Engineer: The target is a cupin from Bacteroides, possibly just one domain of the protein, and the binder is an antibody Fv.

Target sequence: MTQKVEFFKELIYNDQHVAVKVMMETQCSKEIRILFKEGQSMREHQTDFPITVQILKGSIEFGVGAAKHLLNEGDMIALDPKTPHDLLALTQSIVRLSLSKEDSVGRVLKVIE

Starting design: VH: QVQLVQSGAEVKKPGASVKVSCKASGYIFDEGWYHWVRQAPGQGLEWIGKIYPGWDLTHFNQKFEDRATLTVDRSTSTVYMELSSLRSEDTAVYYCAKGKGENIAYWGQGTTVTVSS VL: DIQMTQSPSSLSASVGDRVTITCRTSGNIDSSLAWYQQKPGKAPKLLIYNADKLEDAVPSRFSGSGSGTDYTLTISSLQPEDFATYYCQHSNYTTRTFGGGTKVEIK

Computed backbone of the complex, before any changes:
């Protein structure tokens, strides 16, 4: 079955925390949109599964342990399982998070609590 | 206390360049955005651009992209704005300011730049 | 490219009056809007952020409201120190845009 979603539609940011929405679930992955107001962050966390993060709009300071990476519009980072990471929005940002099929959306929601 | 202290007034001729300094204190210099905003006599506020010192990352109002340069000296916690090819309509007070989230919360005292023949 | 239309450009009011200033945008800005006060010869001062959040140490007679494309700054009871020019400012992803300003003058 063919699925289409529009990542740039219905952009509803949250003042208290990043706004997380499941955009698509396929046989291969779970595709999540994360909306950051400038200065919002996601605290350090990890998963047992590999993930890919892509910056669709804006700029993110992406932490992997002690290392910091500047990710601008279009940039992508892939993490092996059990890699601690955090995110800070240097600008208002739209981020795509791609989870493996076995990973849990619930764990992502707990990070923003 | 965030404090921003700007360099003194400048008088320039058309075609010249001006470089205004903004020394920051009272917080970590590498964290956050520094903005430049100008105001011509009797006119409103006009955003020029911003720089994030920790990454040397800049963004500009398209109007100024070809003439404005933002730089930092991290050893002195100083931000610089240079505007080239000056015209009389560039006569204005130039403010540096420190961001707080997406907002512009801490302002310098302003630097008057006068461009005249 | 979001355009900002601030109205009125000036108004006259008396101490104690309720004053309302409007900022309209050419597209939905999702409350990414701030209000600033500027007195002659001084740098601007942030009053309201995120459309309706009051900045620290700003008197509670100032309030912001609105959503989408229409935003309002209200001064519930004008004080002598409130005679100033007020600016709205939109924060785009990488840029900032100021409205044209509203000068509030003593009647």
């Amino acid at each position: 079955m063919t699925q289409k979603v529009e990542f740039f539609k219905e952009l509803i940011y949250n003042d208290q925390h990043v706004a997380v929405k499941v955009m698509m679930e396929t046989q291969c992955s779970k595709e999540i949109r994360i909306l950051f107001k400038e200065g919002q962050s996601m605290r350090e966390h990890q998963t047992d599964f590999p993930i890919t993060v892509q910056i669709l709009k804006g700029s993110i300071e992406f932490g992997v342990g002690a290392a910091k990476h500047l990710l601008n519009e279009g940039d992508m980072i892939a993490l092996d399982p059990k890699t601690p990471h955090d995110l800070l929005a240097l600008t208002q940002s739209i981020v795509r998070l791609s989870l493996s099929k076995e990973d849990s959306v619930g764990r992502v929601l707990k990070v923003i609590e | 206390q965030v404090q921003l202290v700007q360099s003194g007034a400048e008088v320039k001729k058309p075609g010249a360049s001006v470089k205004v300094s903004c020394k920051a204190s009272g917080y970590i210099f590498d964290e956050g955005w520094y903005h430049w905003v100008r105001q011509a006599p009797g006119q409103g506020l006009e955003w020029i651009g911003k720089i994030y010192p920790g990454w040397d990352l800049t963004h500009f109002n398209q109007k100024f992209e070809d003439r404005a340069t933002l730089t930092v000296d991290r050893s002195t916690s100083t931000v610089y704005m240079e505007l080239s090819s000056l015209r009389s309509e560039d006569t204005a007070v130039y403010y540096c300011a420190k961001g707080k989230g997406e907002n512009i919360a801490y302002w310098g005292q302003g630097t008057t730049v006068t461009v005249s023949s | 490219d979001i355009q900002m239309t601030q109205s009125p450009s000036s108004l006259s009011a008396s101490v104690g009056d309720r004053v309302t200033i409007t900022c309209r945008t050419s597209g939905n800005i999702d409350s990414s809007l701030a209000w600033y006060q500027q007195k002659p010869g001084k740098a601007p001062k942030l009053l309201i952020y995120n459309a309706d959040k009051l900045e620290d140490a700003v008197p509670s007679r100032f309030s912001g409201s609105g959503s989408g494309t229409d935003y309002t700054l209200t001064i519930s009871s004008l004080q002598p120190e409130d005679f100033a020019t007020y600016y709205c400012q939109h924060s785009n992803y990488t840029t900032r845009t100021f409205g044209g300003g509203t000068k509030v003058e003593i009647k």

How does it sit?

Analyst: The structures and binding effects all come from modelling, so experiments could tell a different story. Numbering runs sequentially along the heavy chain (HC) and light chain (LC).

HC Trp33 and Tyr52 lie against the target's loop at Leu90, while HC Trp55 rests on the strands nearby. HC Lys50 and LC Arg96 form salt bridges with target Glu38. LC Tyr93 lies against target Lys57, Gln92 and Ile94, and LC Asp30 and Lys53 reach the loop carrying target Tyr13 and Asp15.

Engineer: What happens with leucine in place of HC Trp33 and aspartate in place of LC Ser91?

Analyst: The pair is predicted to impair binding severely. Trp33, in CDR-H1, covers target Leu90 and Thr91 and hydrogen-bonds to the Leu90 backbone, whereas Ser91 only grazes target Gln92. The variant has no reliable placement. Leucine lacks the broad ring and its hydrogen-bond donor, which may matter, but the new charge could also contribute.

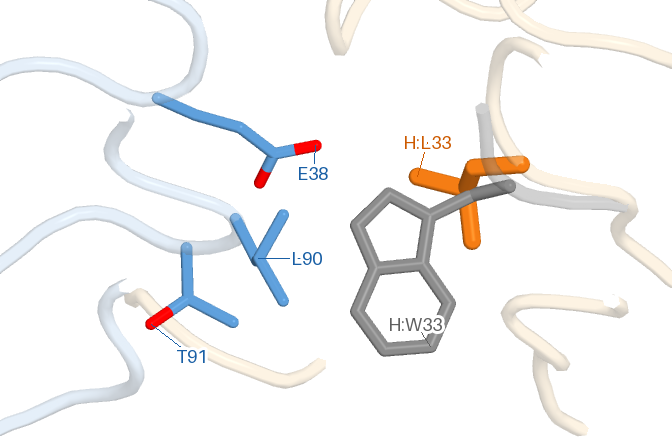
Leucine in place of HC Trp33, overlaid on the earlier pose by target Glu38, Leu90 and Thr91, with the old side chain gray, the new one orange and the target blue. Each close-up shows one of several predicted models, with close polar atoms joined by dashes; the description keeps to bonds found in a majority of the models.

Engineer: And lysine in place of HC Leu57, with arginine in place of LC Lys53?

Analyst: These too are predicted to impair binding severely, and the starting design remains the current lead. Leu57, in CDR-H2, brushes target Ser59, Leu70, Asn72 and Leu90, and Lys53, in CDR-L2, pairs with target Asp15. The variant's position is uncertain. A charge beside those leucines seems more disruptive than exchanging one positive residue for another, but the effects cannot be separated.

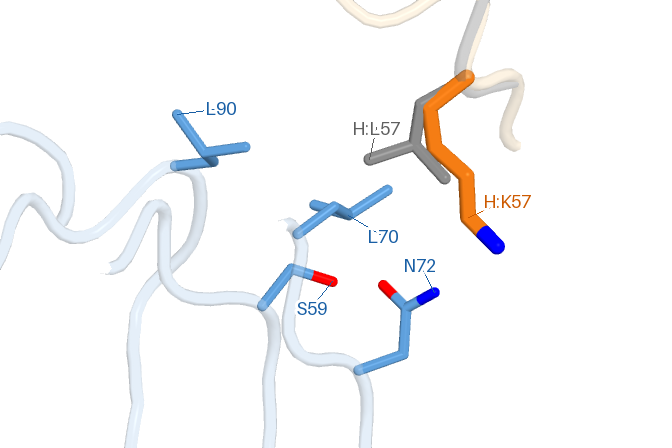
Lysine in place of HC Leu57, overlaid on the earlier pose by target Ser59, Leu70, Asn72 and Leu90.

Engineer: What about serine in place of LC Arg96?

Analyst: Predicted binding is essentially unchanged, so the current lead stays. This CDR-L3 position loses its salt bridge to target Glu38, while the LC Tyr93 backbone gains a hydrogen bond to target Thr91. Either that compensates, or the bridge adds little here.

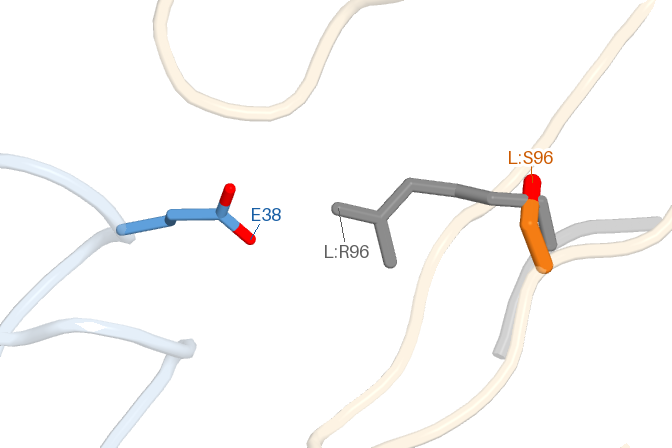
Serine in place of LC Arg96, with target Glu38.

Engineer: Suppose we have isoleucine in place of HC Leu57 and lysine in place of LC Arg96.

Analyst: Again predicted binding barely moves, and neither mutation is kept. Isoleucine settles against target Leu70, and lysine preserves the bridge to target Glu38. LC Asn50 gains contact with target Asp15 as LC Tyr93 leaves target Ile94. Both swaps conserve the side chain's character, which may be why they are tolerated.

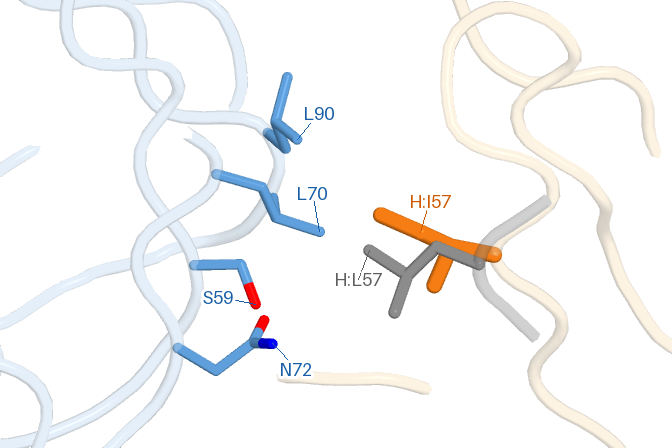
Isoleucine in place of HC Leu57, with target Ser59, Leu70, Asn72 and Leu90.

Engineer: How about alanine in place of HC Tyr52 and proline in place of HC Glu102?

Analyst: Together they are predicted to impair binding and are dropped. Tyr52, in CDR-H2, leans on target Leu90, and Glu102, in CDR-H3, on target Glu38. No dependable pose emerges for the variant. Alanine removes the ring and proline restricts the backbone, so either could be responsible.

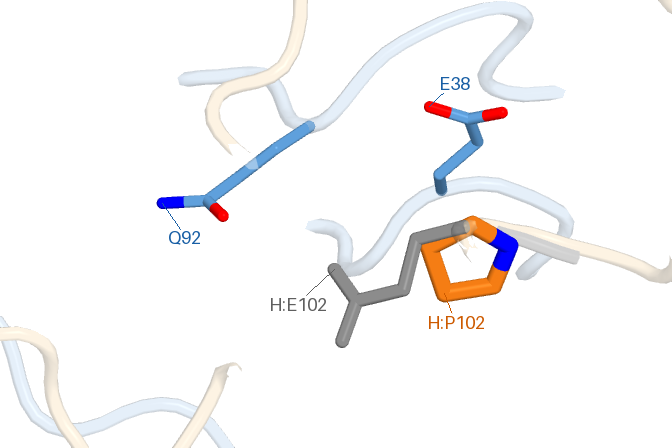
Proline in place of HC Glu102, overlaid on the earlier pose by target Glu38 and Gln92.

Engineer: What comes of leucine in place of LC Asn92 and aspartate in place of LC Thr94?

Analyst: This design is predicted to improve binding and becomes the current lead. Neither original CDR-L3 residue holds a consistent contact. Now Leu92 grazes target Gln92 and Asp94 grazes target Thr91, whose hydroxyl could suit a carboxylate. LC Tyr93 gives up its hydrogen bond to target Tyr13 and its contact with target Ile94, so the contacts alone hardly explain the gain.

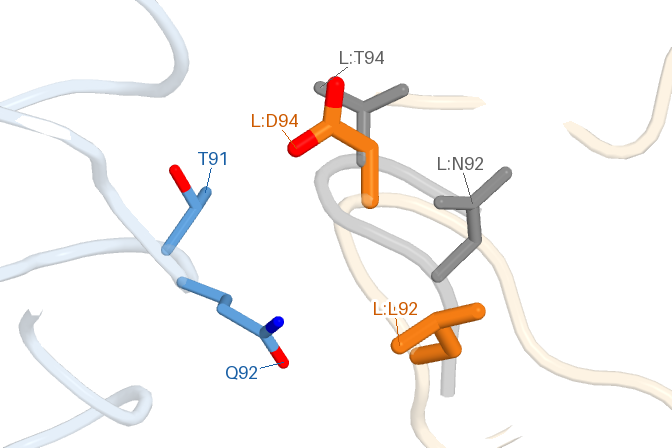
Aspartate in place of LC Thr94 and leucine in place of LC Asn92, with target Thr91 and Gln92.

Engineer: From there, what does serine in place of LC Leu92 do?

Analyst: It leaves predicted binding about level, and leucine stays. The light touch on target Gln92 disappears, and LC Tyr93 recovers its hydrogen bond to target Tyr13. Leucine thus looks dispensable, which hints that Asp94 matters more in the earlier pair.

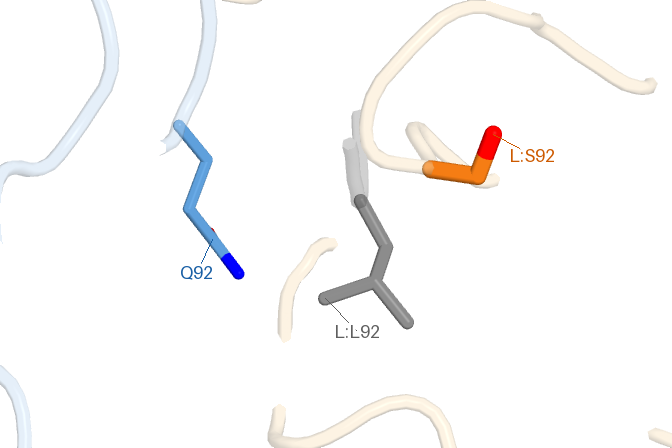
Serine in place of LC Leu92, with target Gln92.

Engineer: And glutamate in place of HC Trp33?

Analyst: That alone is predicted to impair binding severely. In the current lead, Trp33 hydrogen-bonds to target Glu38 as well as the Leu90 backbone, and covers Leu90 and Thr91. The variant has no trustworthy pose. Glutamate brings negative charge near Glu38 and, like the earlier leucine, offers neither ring nor donor. I infer that the tryptophan is an anchor, and it stays.

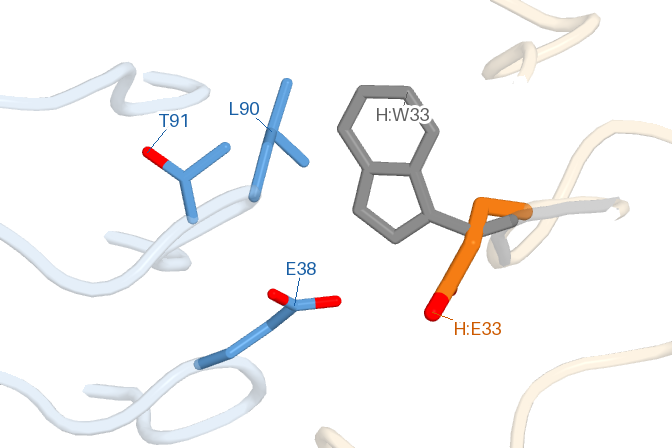
Glutamate in place of HC Trp33, overlaid on the earlier pose by target Glu38, Leu90 and Thr91.

Engineer: What about leucine in place of HC Lys50, with aspartate in place of LC Ser32?

Analyst: The combination is predicted to impair binding sharply and is set aside. Lys50, in CDR-H2, pairs with target Glu38, while Ser32, in CDR-L1, skims target Lys37 and Gln92. The variant cannot be placed with confidence. Removing a positive charge and adding a negative one may make the surface less welcoming to Glu38, though neither mutation is tested alone.

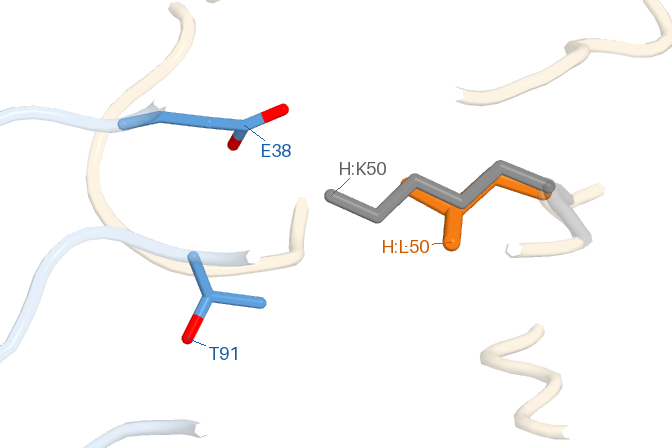
Leucine in place of HC Lys50, overlaid on the earlier pose by target Glu38 and Thr91.

Engineer: How does lysine in place of HC Gly101 fare?

Analyst: It is predicted to improve binding, giving a new current lead. Glycine at this CDR-H3 position just brushes target Glu38, and lysine brushes both Glu38 and Gly39. No salt bridge appears. Positive charge near the glutamate may help, or replacing glycine may steady the loop, but these faint contacts do not settle it.

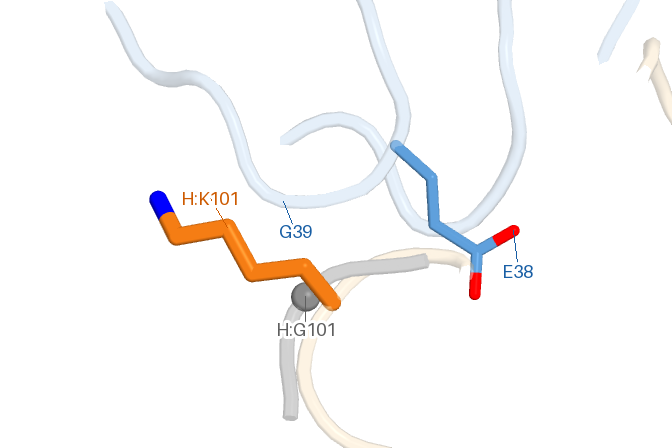
Lysine in place of HC Gly101, with target Glu38 and Gly39.

Engineer: Take serine in place of HC Asp56 and phenylalanine in place of LC Tyr93.

Analyst: They are predicted to improve binding, and both enter the current lead. Phenylalanine keeps the ring against target Lys57 and Gln92, and its backbone now hydrogen-bonds to Gln92. CDR-H2 position 56 makes no lasting contact with either side chain, but neighbouring HC Leu57 now rests on target Leu70. Shedding the hydroxyl or the charge might let these loops seat better, so the credit belongs to the pair.

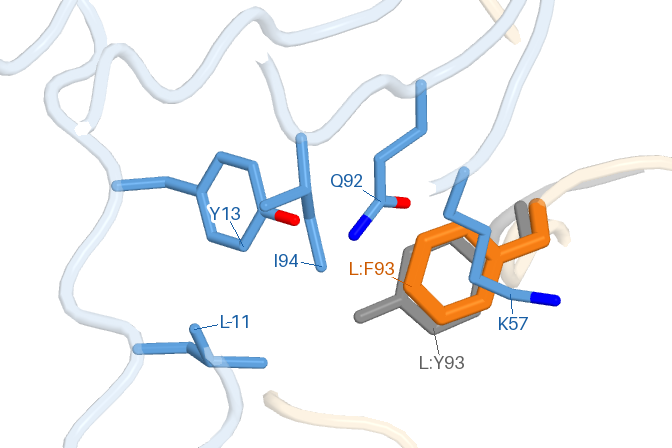
Phenylalanine in place of LC Tyr93, with target Leu11, Tyr13, Lys57, Gln92 and Ile94.

Engineer: What does valine in place of HC Tyr52 do?

Analyst: It is predicted to impair binding heavily, so tyrosine stays. The ring lies against target Leu90, whereas valine makes no sustained contact. Being hydrophobic is apparently not enough without the reach, which also fits the earlier design containing alanine here.

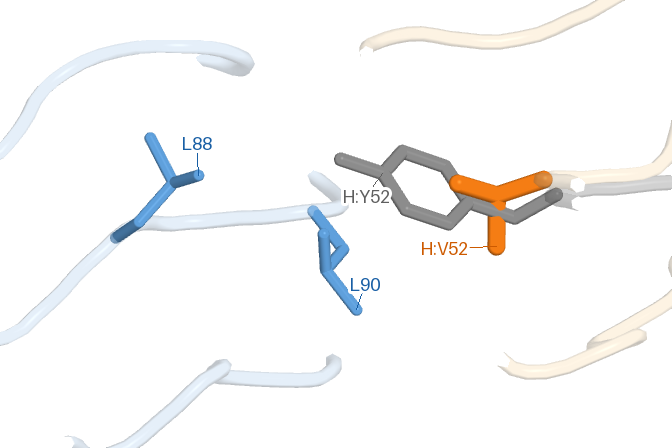
Valine in place of HC Tyr52, with target Leu88 and Leu90.

Engineer: And serine in place of HC Glu31?

Analyst: No real change in binding is predicted, and the current lead stands. Neither side chain at this CDR-H1 position engages the target consistently, so its charge probably matters little.

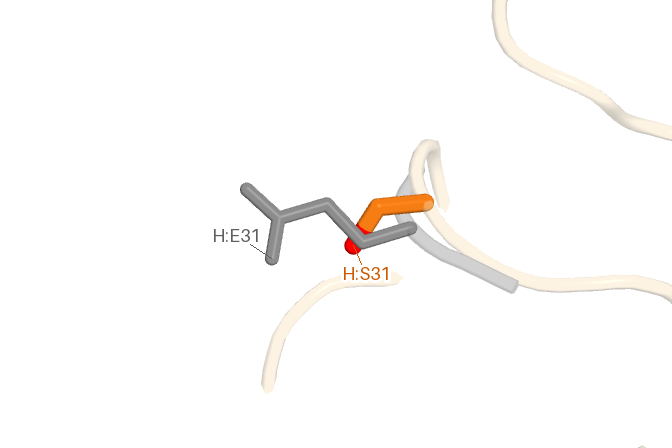
Serine in place of HC Glu31, with no target residue close enough to draw.

Engineer: What about tyrosine in place of LC Asp30 and tyrosine in place of LC Phe93?

Analyst: This design is predicted to impair binding and is not kept. Asp30, in CDR-L1, has no stable contact in the current lead, while Tyr30 lies against target Leu11 and Tyr13. LC Ser32 also gains a hydrogen bond to target Gln92, and LC Lys53 a salt bridge to target Asp15. Tyr93 still meets target Lys57 and Gln92 but loses the backbone hydrogen bond. That loss may outweigh the additions, or the bulk at position 30 may shift the fit.

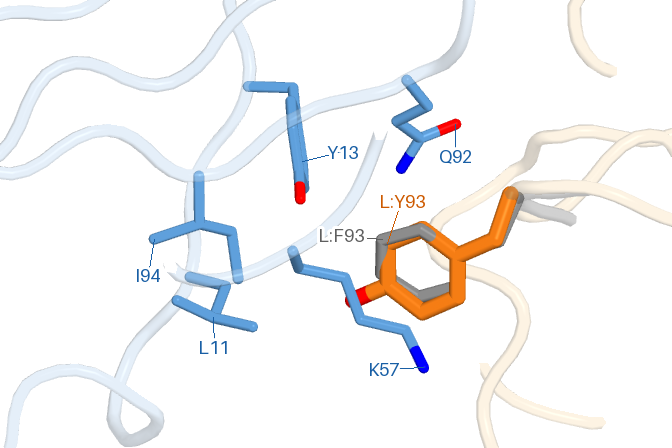
Tyrosine in place of LC Phe93, with target Leu11, Tyr13, Lys57, Gln92 and Ile94.

Engineer: And tyrosine in place of HC Trp55, with glutamine in place of HC Glu102?

Analyst: These are predicted to impair binding, leaving the current lead in place. Trp55, in CDR-H2, hydrogen-bonds to target Glu61 and spreads over Glu61, Lys68, His69 and Leu70. Tyrosine keeps the hydrogen bond and reaches target Leu90 but loses Lys68 and His69, and HC Leu57 slips off Leu70. Gln102 meets target Glu38 much as glutamate does. Reduced coverage of the strands is the likelier cause, though it is not isolated.

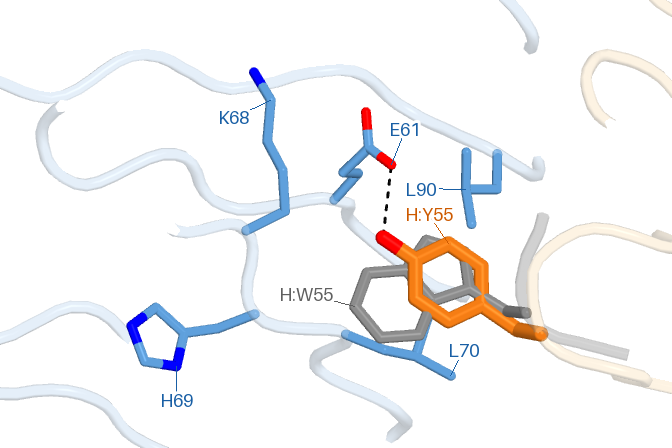
Tyrosine in place of HC Trp55, with target Glu61, Lys68, His69, Leu70 and Leu90.

Engineer: Which design is best overall?

Analyst: The current lead, carrying HC Ser56 and Lys101 with LC Leu92, Phe93 and Asp94. It is predicted to bind far better than the start, with moderate confidence in the modelled interface.

Final design: VH: QVQLVQSGAEVKKPGASVKVSCKASGYIFDEGWYHWVRQAPGQGLEWIGKIYPGWSLTHFNQKFEDRATLTVDRSTSTVYMELSSLRSEDTAVYYCAKGKKENIAYWGQGTTVTVSS VL: DIQMTQSPSSLSASVGDRVTITCRTSGNIDSSLAWYQQKPGKAPKLLIYNADKLEDAVPSRFSGSGSGTDYTLTISSLQPEDFATYYCQHSLFDTRTFGGGTKVEIK

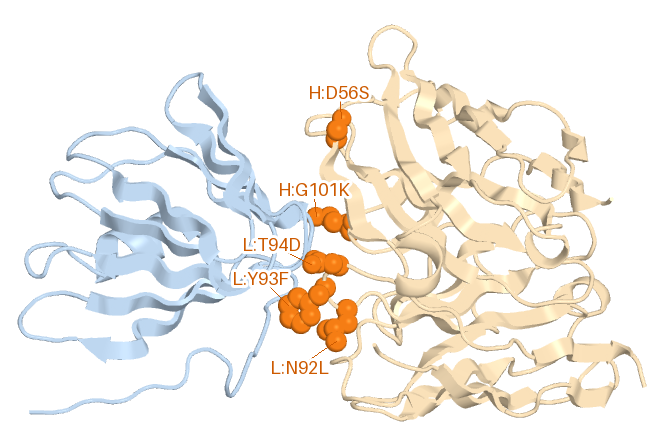
The final complex, with the target pale blue, the binder pale orange and side chains that differ from the start as orange spheres.

Engineer: So what does this target want from a binder?

Analyst: The predictions favor large aromatics around target Leu90 and the adjoining strands: HC Trp33 for its ring and hydrogen bonds, Tyr52 for reach, and probably Trp55 for breadth. A branched hydrophobic residue at HC 57 suits target Leu70. In CDR-L3 they favor Phe93 against target Lys57 and Gln92, and Asp94, which hydrogen-bonds to target Thr91 in the final model, although each arrives with a partner mutation.

Near target Glu38, lysine is favored at HC 101, and keeping HC Lys50 is prudent even though its salt bridge is absent from the final model. LC 92, LC 96 and HC 31 each tolerate serine. The predictions argue against shrinking the HC aromatics and, less firmly, against charge at HC 57 or added acid near target Glu38. Extra contacts at the edge do not by themselves mean better predicted binding.